Scientist: The target is a DUF4265 domain-containing protein from Bacteroidota, with this sequence: MNYPDRIVLVLTYKHDPADEEIFTEKVDAEKVGDYYRLVHVPAFAPNIAYGDVVKVEFDEGEYHFDELMEESGFSVAHLVIRKQASKERIVAALNVFGCGVNTHVADNYVVVSIPPQLSYQPIRSYLYQAFDAGDIDFKDTISKIHRQQLE

The starting design is a 91-residue minibinder: MSPREELGRRVERLAAELGERDPEALARALVAEVRSNPEALEVVLDFMRARFREDRDKYSRLFDYLAIYLIGPGVERVPVSGSRRWRRRHR

The predicted pose of the binder on its target:
């Protein structure tokens, strides 16, 4: 099968096995050999990260996530901005750390990709400081590489 | 009792009725509160913050539902019964 060099990848997920609804989200991916690498960070999909390499299945006219083949080592943090006046400062600080920062999902939502070569501890401490100050609520998903650093 | 305190009590009552059995239903009810009364947004976010201070991992799924329903216009929701592919892969 001759798959394109760049696709829109469909991610399909539940947050609880008992749910009566599934969620779909689309992200861009680029071909790497027989597989595809995510080139955008998903805004909501769990358990997948920027740069992950995945197997894809073409089905019902769309390209679907099939299987995770290689973890990129990126961690991800999803931020809800509580104080809009602090948003610019927080985004700037995360950029200075070297994170990827997506501010285009919504005014009060920021998605942060944390490269594996960065130390996560100071970034996580910053996020907790912003949480404690009431500037954000956040959730992170920590890669294996970053989890080992925190041990 | 102030209007904010009344909203807070209503949010806690919804959480008691729905939260452990059906986090998605709780998220929908909280979104409905915010849509009918924008002042409820800060009350709902305060509720989430308090739960995150208690146990962030336990309330991770509620966070996901609230984020999707309040913020996520780019996420589509489909009944499981309406997705032949999902049923095929997750019998």
């Amino acid at each position: 099968m001759n798959y394109p060099d760049r696709i829109v990848l469909v991610l399909t997920y539940k947050h609880d096995p008992a749910d009566e609804e599934i969620f779909t989200e689309k992200v861009d991916a680029e071909k790497v050999g027989d597989y595809y690498r995510l080139v955008h960070v998903p805004a909501f999909a769990p358990n997948i990260a920027y740069g992950d390499v995945v197997k894809v299945e073409f089905d019902e006219g769309e390209y679907h996530f099939d299987e995770l083949m290689e973890e990129s080592g990126f961690s991800v943090a999803h931020l809800v901005i509580r104080k809009q006046a602090s948003k610019e400062r927080i985004v700037a600080a995360l950029n200075v750390f070297g994170c990827g920062v997506n501010t285009h999902v919504a005014d009060n939502y920021v998605v942060v990709s944390i490269p594996p070569q960065l130390s996560y501890q100071p970034i996580r401490s910053y996020l907790y400081q912003a949480f404690d100050a009431g500037d954000i609520d956040f959730k992170d998903t920590i890669s294996k590489i970053h989890r080992q650093q925190l041990e | 009792m102030s209007p904010r305190e009344e909203l807070g009590r209503r949010v806690e009552r919804l959480a008691a009725e729905l939260g452990e059995r059906d986090p998605e239903a709780l998220a929908r009810a909280l979104v409905a509160e915010v849509r009918s009364n924008p002042e409820a947004l800060e009350v709902v976010l305060d509720f989430m913050r308090a739960r995150f201070r208690e146990d962030r991992d336990k309330y991770s799924r509620l966070f996901d539902y609230l984020a999707i329903y309040l913020i996520g216009p780019g996420v589509e929701r489909v009944p499981v019964s309406g997705s032949r592919r999902w049923r095929r892969r997750h019998r």

Where do they meet?

Colleague: The structures and binding effects all come from computed models of the interface, not from measurement. The binder's fourth helix lies against target H15, F23, F44, V80, Y109, F138 and K139, while its third helix meets target R82, F131 and D137. A short binder strand pairs with the target backbone from E20 to T24, and the second helix sits near target D19 and E21. Arginines on the fifth helix face an acidic patch around target E57, D59 and D66.

Scientist: Describe the change in predicted affinity resulting from F52M, R56Y and D64Y in the binder.

Colleague: Predicted affinity falls, so the start remains the running best. M52 still rests on target F131, but Y56 loses the arginine's hydrogen bond to target Y128. Y64 finds new contacts while giving up the salt bridge to target K139, which also loses its hydrogen bond to binder S60. Those polar losses may be the cost, though no single change is isolated.

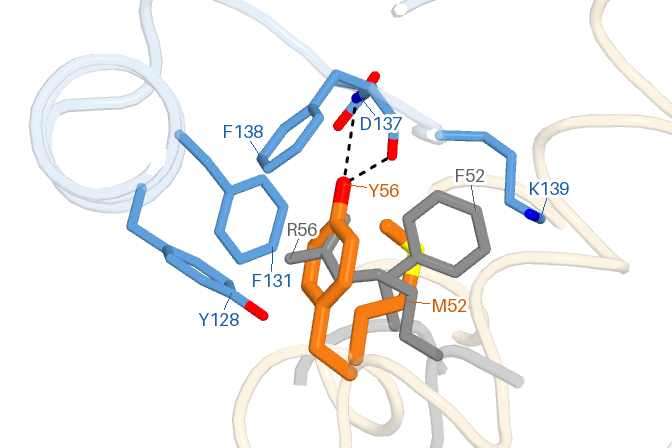
R56Y and F52M near target Y128, F131 and F138, with old side chains gray, new ones orange and target residues blue. In every panel, a dashed line is a polar contact in that particular model; the discussion ignores those that don't recur across predictions.

Scientist: What do L45A, F63V and E76D do to the strength of the complex?

Colleague: They are predicted to weaken it greatly, and are dropped. Beforehand, L45 leans on target R82, F63 nestles among target H78, V80, F138 and K139, and E76 pairs with the backbone of target T24. The variant cannot be placed reliably, so lost hydrophobic bulk is only a plausible explanation.

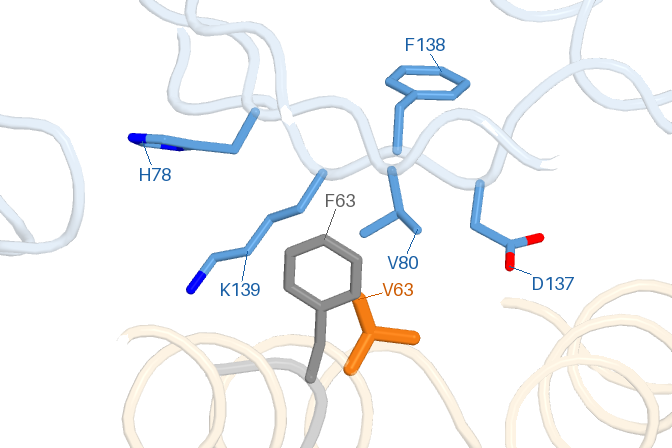
F63V, laid onto the earlier design's pose, beside target H78, V80, F138 and K139.

Scientist: Can you tell me how binding shifts, if at all, with I68H?

Colleague: Predicted binding shifts downward, so I68 stays. The isoleucine sits against target H15, F23 and F44. Histidine gains a hydrogen bond to H15 but loses F44, suggesting that this aromatic patch prefers a nonpolar partner.

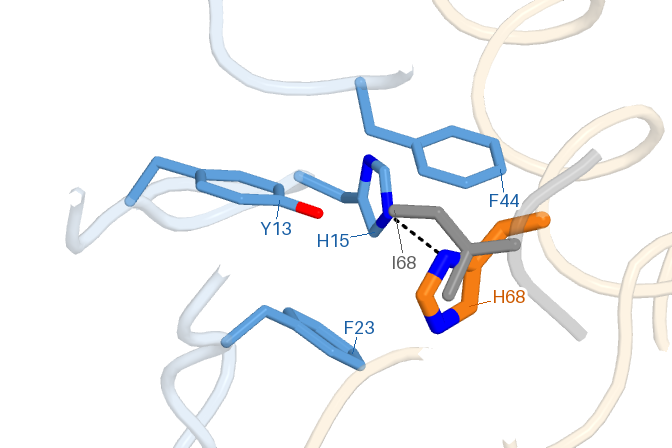
I68H among target Y13, H15, F23 and F44.

Scientist: Verdict on P79R?

Colleague: Neutral in the prediction, and not adopted this round. Proline and arginine alike only graze target E20 and E21 from the binder's strand, so the added charge seems to find little to hold.

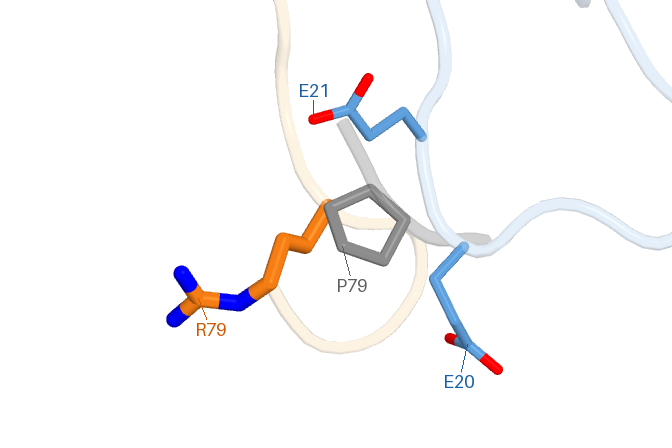
P79R beside target E20 and E21.

Scientist: If F52L, P79R and G82Q were the only differences from the running best, would binding remain the same?

Colleague: No, it is predicted to increase, and this becomes the running best. Leucine at 52 lies on target F131 as phenylalanine does, R79 only brushes target E20 and E21, and loop position 82 has no lasting contact either way. The contacts don't explain the gain. P79R alone is neutral, but that doesn't tell us which change or combination helps.

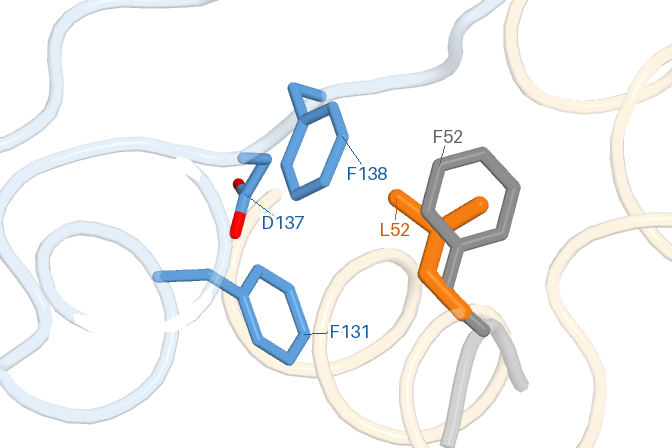
F52L beside target F131, D137 and F138.

Scientist: How does predicted affinity respond to R89Y?

Colleague: Predicted affinity holds steady, and R89 stays. The arginine forms salt bridges with target E57 and D66, which tyrosine hardly reaches. Those bridges apparently add little, as is common for charge pairs exposed to water.

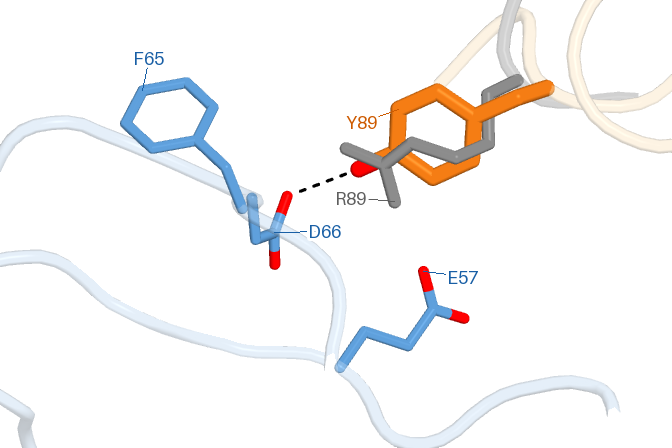
R89Y near target E57, F65 and D66.

Scientist: What do M48H, R53L and R61N do to the strength of the complex?

Colleague: They weaken the modelled complex and are set aside. H48 replaces methionine's packing against target D137 with a hydrogen bond. L53 keeps target F131 but loses the salt bridge to target D132, and N61 loses the one to target D16. Binder R49 also gives up its bridge to D137. Poorer charge pairing could explain the result, but the changes aren't separated.

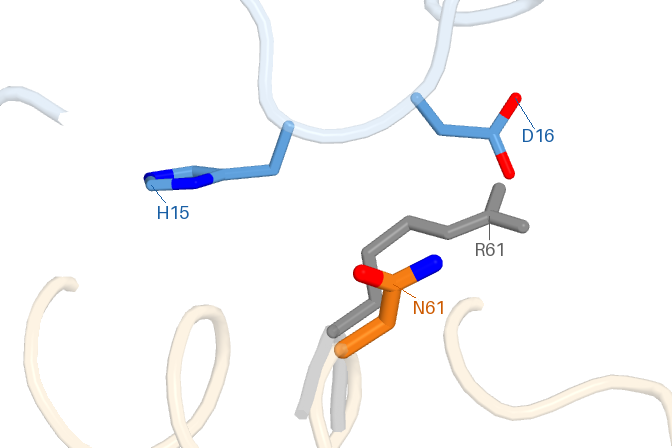
R61N beside target H15 and D16.

Scientist: How does binding shift, if at all, with R85K?

Colleague: Predicted binding doesn't shift, and R85 is retained. Lysine keeps the charge but loses the salt bridges to target E57 and D59, and only skims target H64. This part of the fifth helix also looks tolerant.

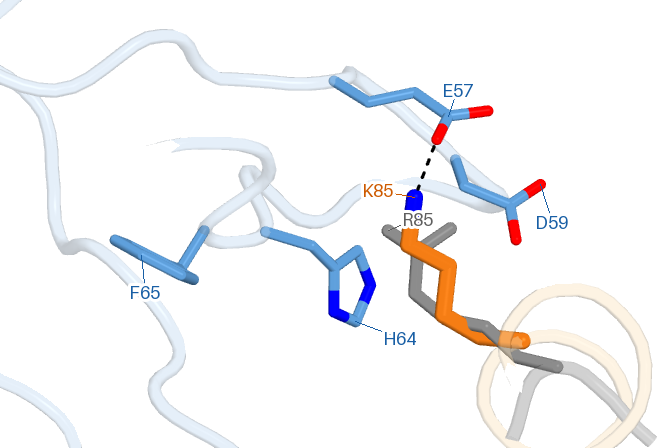
R85K near target E57, D59 and H64.

Scientist: Verdict on I71T?

Colleague: Detrimental, by prediction, so I71 stays. Isoleucine touches target V80 and Y109. Threonine keeps Y109 and meets target F44 and A106, but no longer reaches V80. A shorter, more polar side chain probably fills this hydrophobic spot less well.

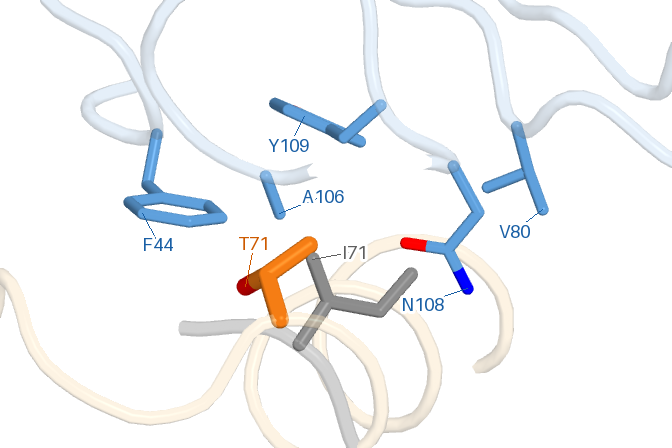
I71T among target F44, V80, A106 and Y109.

Scientist: With I71V, S83A and R85Q as the only differences, would binding remain the same?

Colleague: No, it is expected to decrease, and none is kept. A83 settles against target I22, while Q85 loses the bridges to target E57 and D59. Valine at 71, like threonine, trades target V80 for F44 and A106. Since valine is nonpolar, reach may be what both lack, though the accompanying changes leave that uncertain.

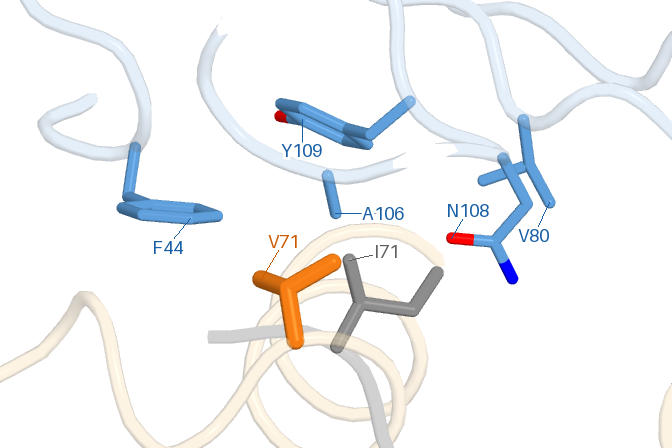
I71V among target F44, V80, A106 and Y109.

Scientist: Describe what happens to predicted affinity with S60V, G74E and R89N.

Colleague: Predicted affinity falls, and the running best stands. V60 touches target K139 but cannot make serine's hydrogen bond to it. E74 loses glycine's faint contact with target T24, and N89 lets go of target E57 and D66. Given that position 89 tolerates tyrosine, the lost hydrogen bond or the loss of a flexible loop glycine seems the likelier cause.

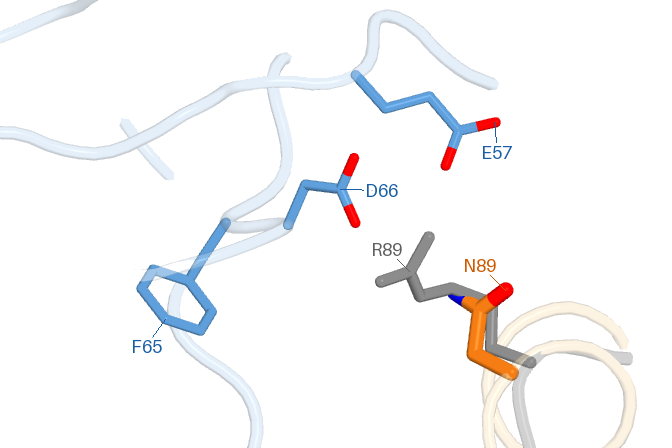
R89N near target E57, F65 and D66.

Scientist: What does E24Q do to the strength of the complex?

Colleague: It strengthens the predicted complex and joins the running best. Binder E24 sits close to target D19 and E21, negative against negative. Glutamine is similar in size but uncharged, and rests against target D16. Binder Y69 also gains a hydrogen bond to D19, and binder R77 takes over from R28 in bridging to E21. Relief of repulsion is the likely reason.

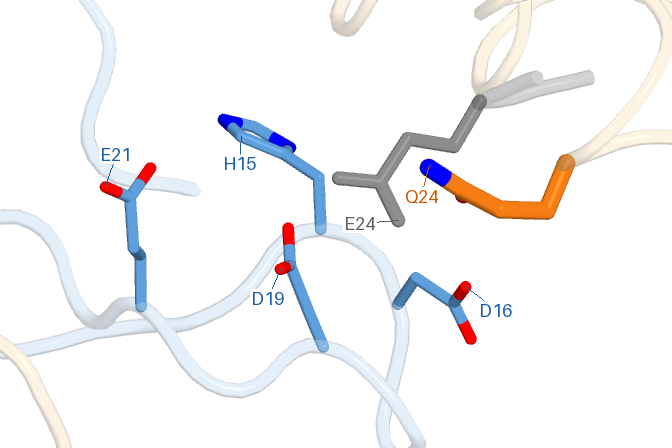
E24Q beside target H15, D16, D19 and E21.

Scientist: Can you tell me whether binding shifts with R89N alone?

Colleague: It doesn't shift in the prediction, so R89 remains. Asparagine gives up the bridges to target E57 and D66 and finds no stable replacement. That points further toward S60V, G74E or both as the trouble in the earlier round.

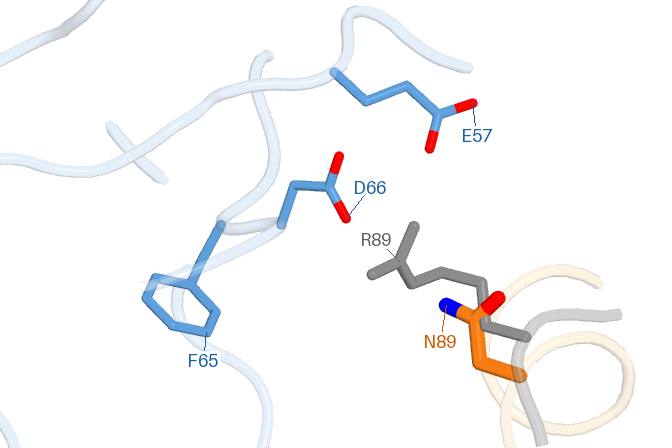
R89N with target E57, F65 and D66.

Scientist: Verdict on F63I, D64N and R88Y?

Colleague: Severely detrimental to predicted binding, and all are discarded. In the running best, F63 is surrounded by target H78, V80, Y109 and D137 through K139. D64 bridges to target K139, and R88 to target E57 and D59. The variant has no trustworthy placement from which to read new contacts. The same happens in the round containing F63V, which suggests that the ring matters, although it is never changed alone.

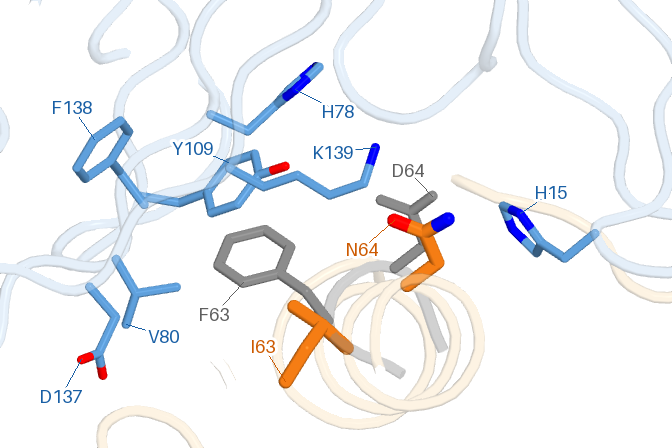
F63I and D64N near target H15, H78, V80, Y109, F138 and K139.

Scientist: If M48Y were the only difference from the running best, would binding remain the same?

Colleague: No, predicted binding would decrease sharply, so M48 stays. Both side chains lie against target D137. Elsewhere, binder R49 loses a hydrogen bond to the backbone of target I136 and binder A67 parts from target Y109, while other contacts form. That hardly explains so large a drop. Perhaps a rigid ring fits poorly where methionine can bend, which would also agree with the round containing M48H.

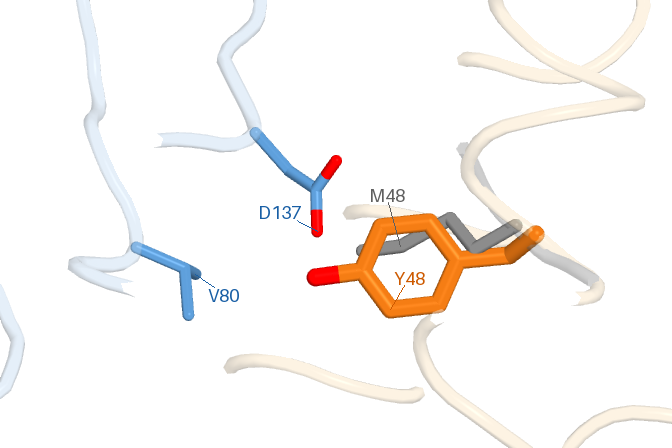
M48Y beside target V80 and D137.

Scientist: Describe the change in predicted affinity resulting from Y69V.

Colleague: Predicted affinity falls, and Y69 is kept. Valine still touches target F23 but cannot supply tyrosine's hydrogen bond to target D19. The position seems to benefit from both a ring for packing and a hydroxyl that reaches the acidic loop.

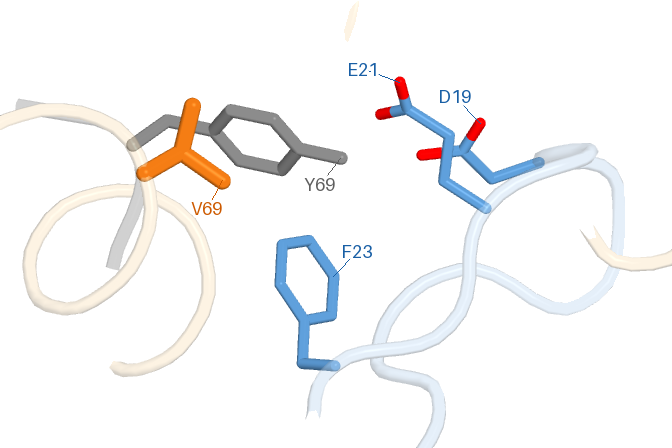
Y69V near target D19, E21 and F23.

Scientist: What does G72A do to the strength of the complex?

Colleague: It strengthens the modelled complex and is carried forward. In the loop just past the fourth helix, glycine scarcely meets target F44, whereas alanine sits against it. Binder I71 also picks up target N108, while binder I68 loses target Y13. The added methyl probably fills a small gap, and may steady the loop.

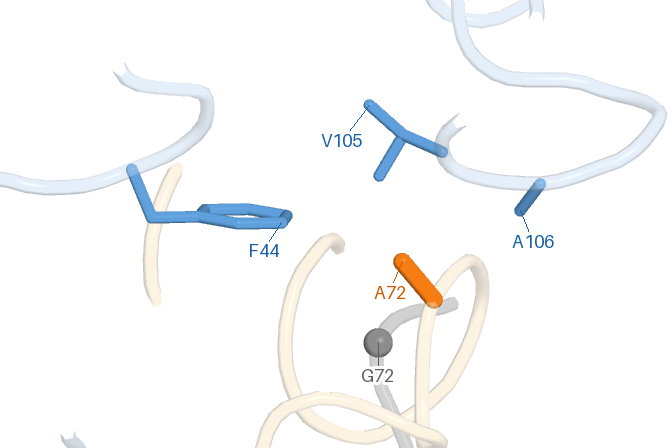
G72A beside target F44, V105 and A106.

Scientist: How does binding shift, if at all, with A72Y, W86Y and R88S?

Colleague: Predicted binding shifts far downward, and none is adopted. Y72 loses alanine's contact with target F44, perhaps because it is too big for the gap. Y86 keeps target T12, K14 and I22 but loses target Y13, and S88 drops the salt bridge to target D59. Any of these could contribute.

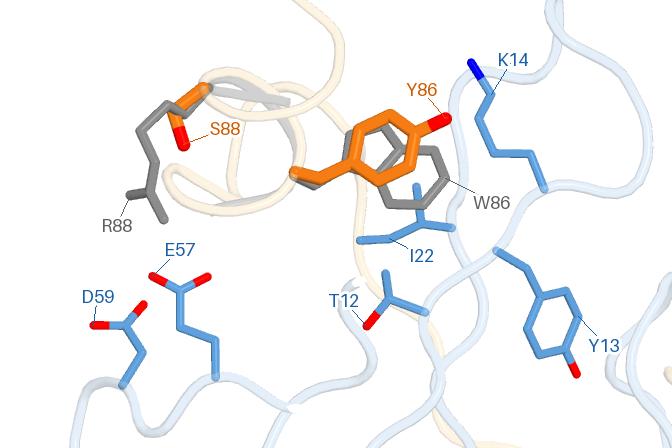
W86Y and R88S near target T12, Y13, K14, I22, E57 and D59.

Scientist: Which design is best overall?

Colleague: The one carrying E24Q, F52L, G72A, P79R and G82Q. It is predicted to bind far better than the start, and its interface is modelled with confidence: MSPREELGRRVERLAAELGERDPQALARALVAEVRSNPEALEVVLDFMRARLREDRDKYSRLFDYLAIYLIAPGVERVRVSQSRRWRRRHR

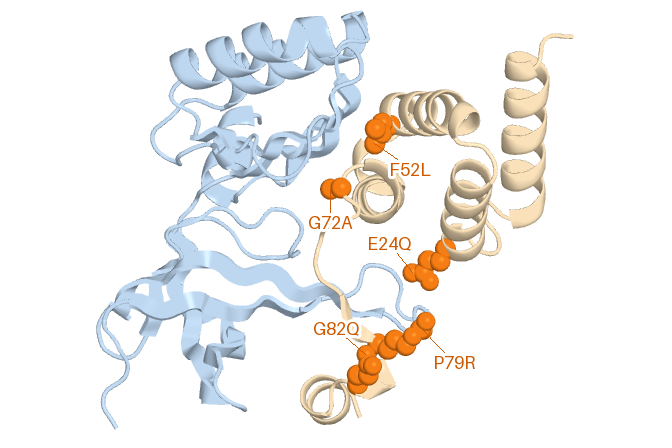
The whole final complex, with the target pale blue, the binder pale orange and side chains that differ from the start as orange spheres.

Scientist: So what does this target want from a binder?

Colleague: The predictions favor a closely fitted hydrophobic face on and just beyond the binder's fourth helix. That means isoleucine at 68 against target F23 and F44, isoleucine at 71 reaching target V80, and a small alanine at 72 on F44. Phenylalanine at 63 looks central too, although that evidence comes from combined changes. On the third helix, they favor methionine over tyrosine at 48, and accommodate leucine at 52 against target F131.

Around that core, they favor partners suited to the target's acidic loop: a neutral glutamine at binder position 24 and a hydrogen-bonding tyrosine at 69. With less certainty, they support keeping binder S60 and D64 for target K139, binder R53, R56 and R61 for their polar contacts, and binder W86 for its packing.

They disfavor a negative charge beside target D19 and E21, shorter or more polar side chains in the core, and a bulky ring at binder position 48 or possibly 72. The salt bridges of binder R85 or R89 can be lost with little predicted effect, so the fit of the core deserves attention first.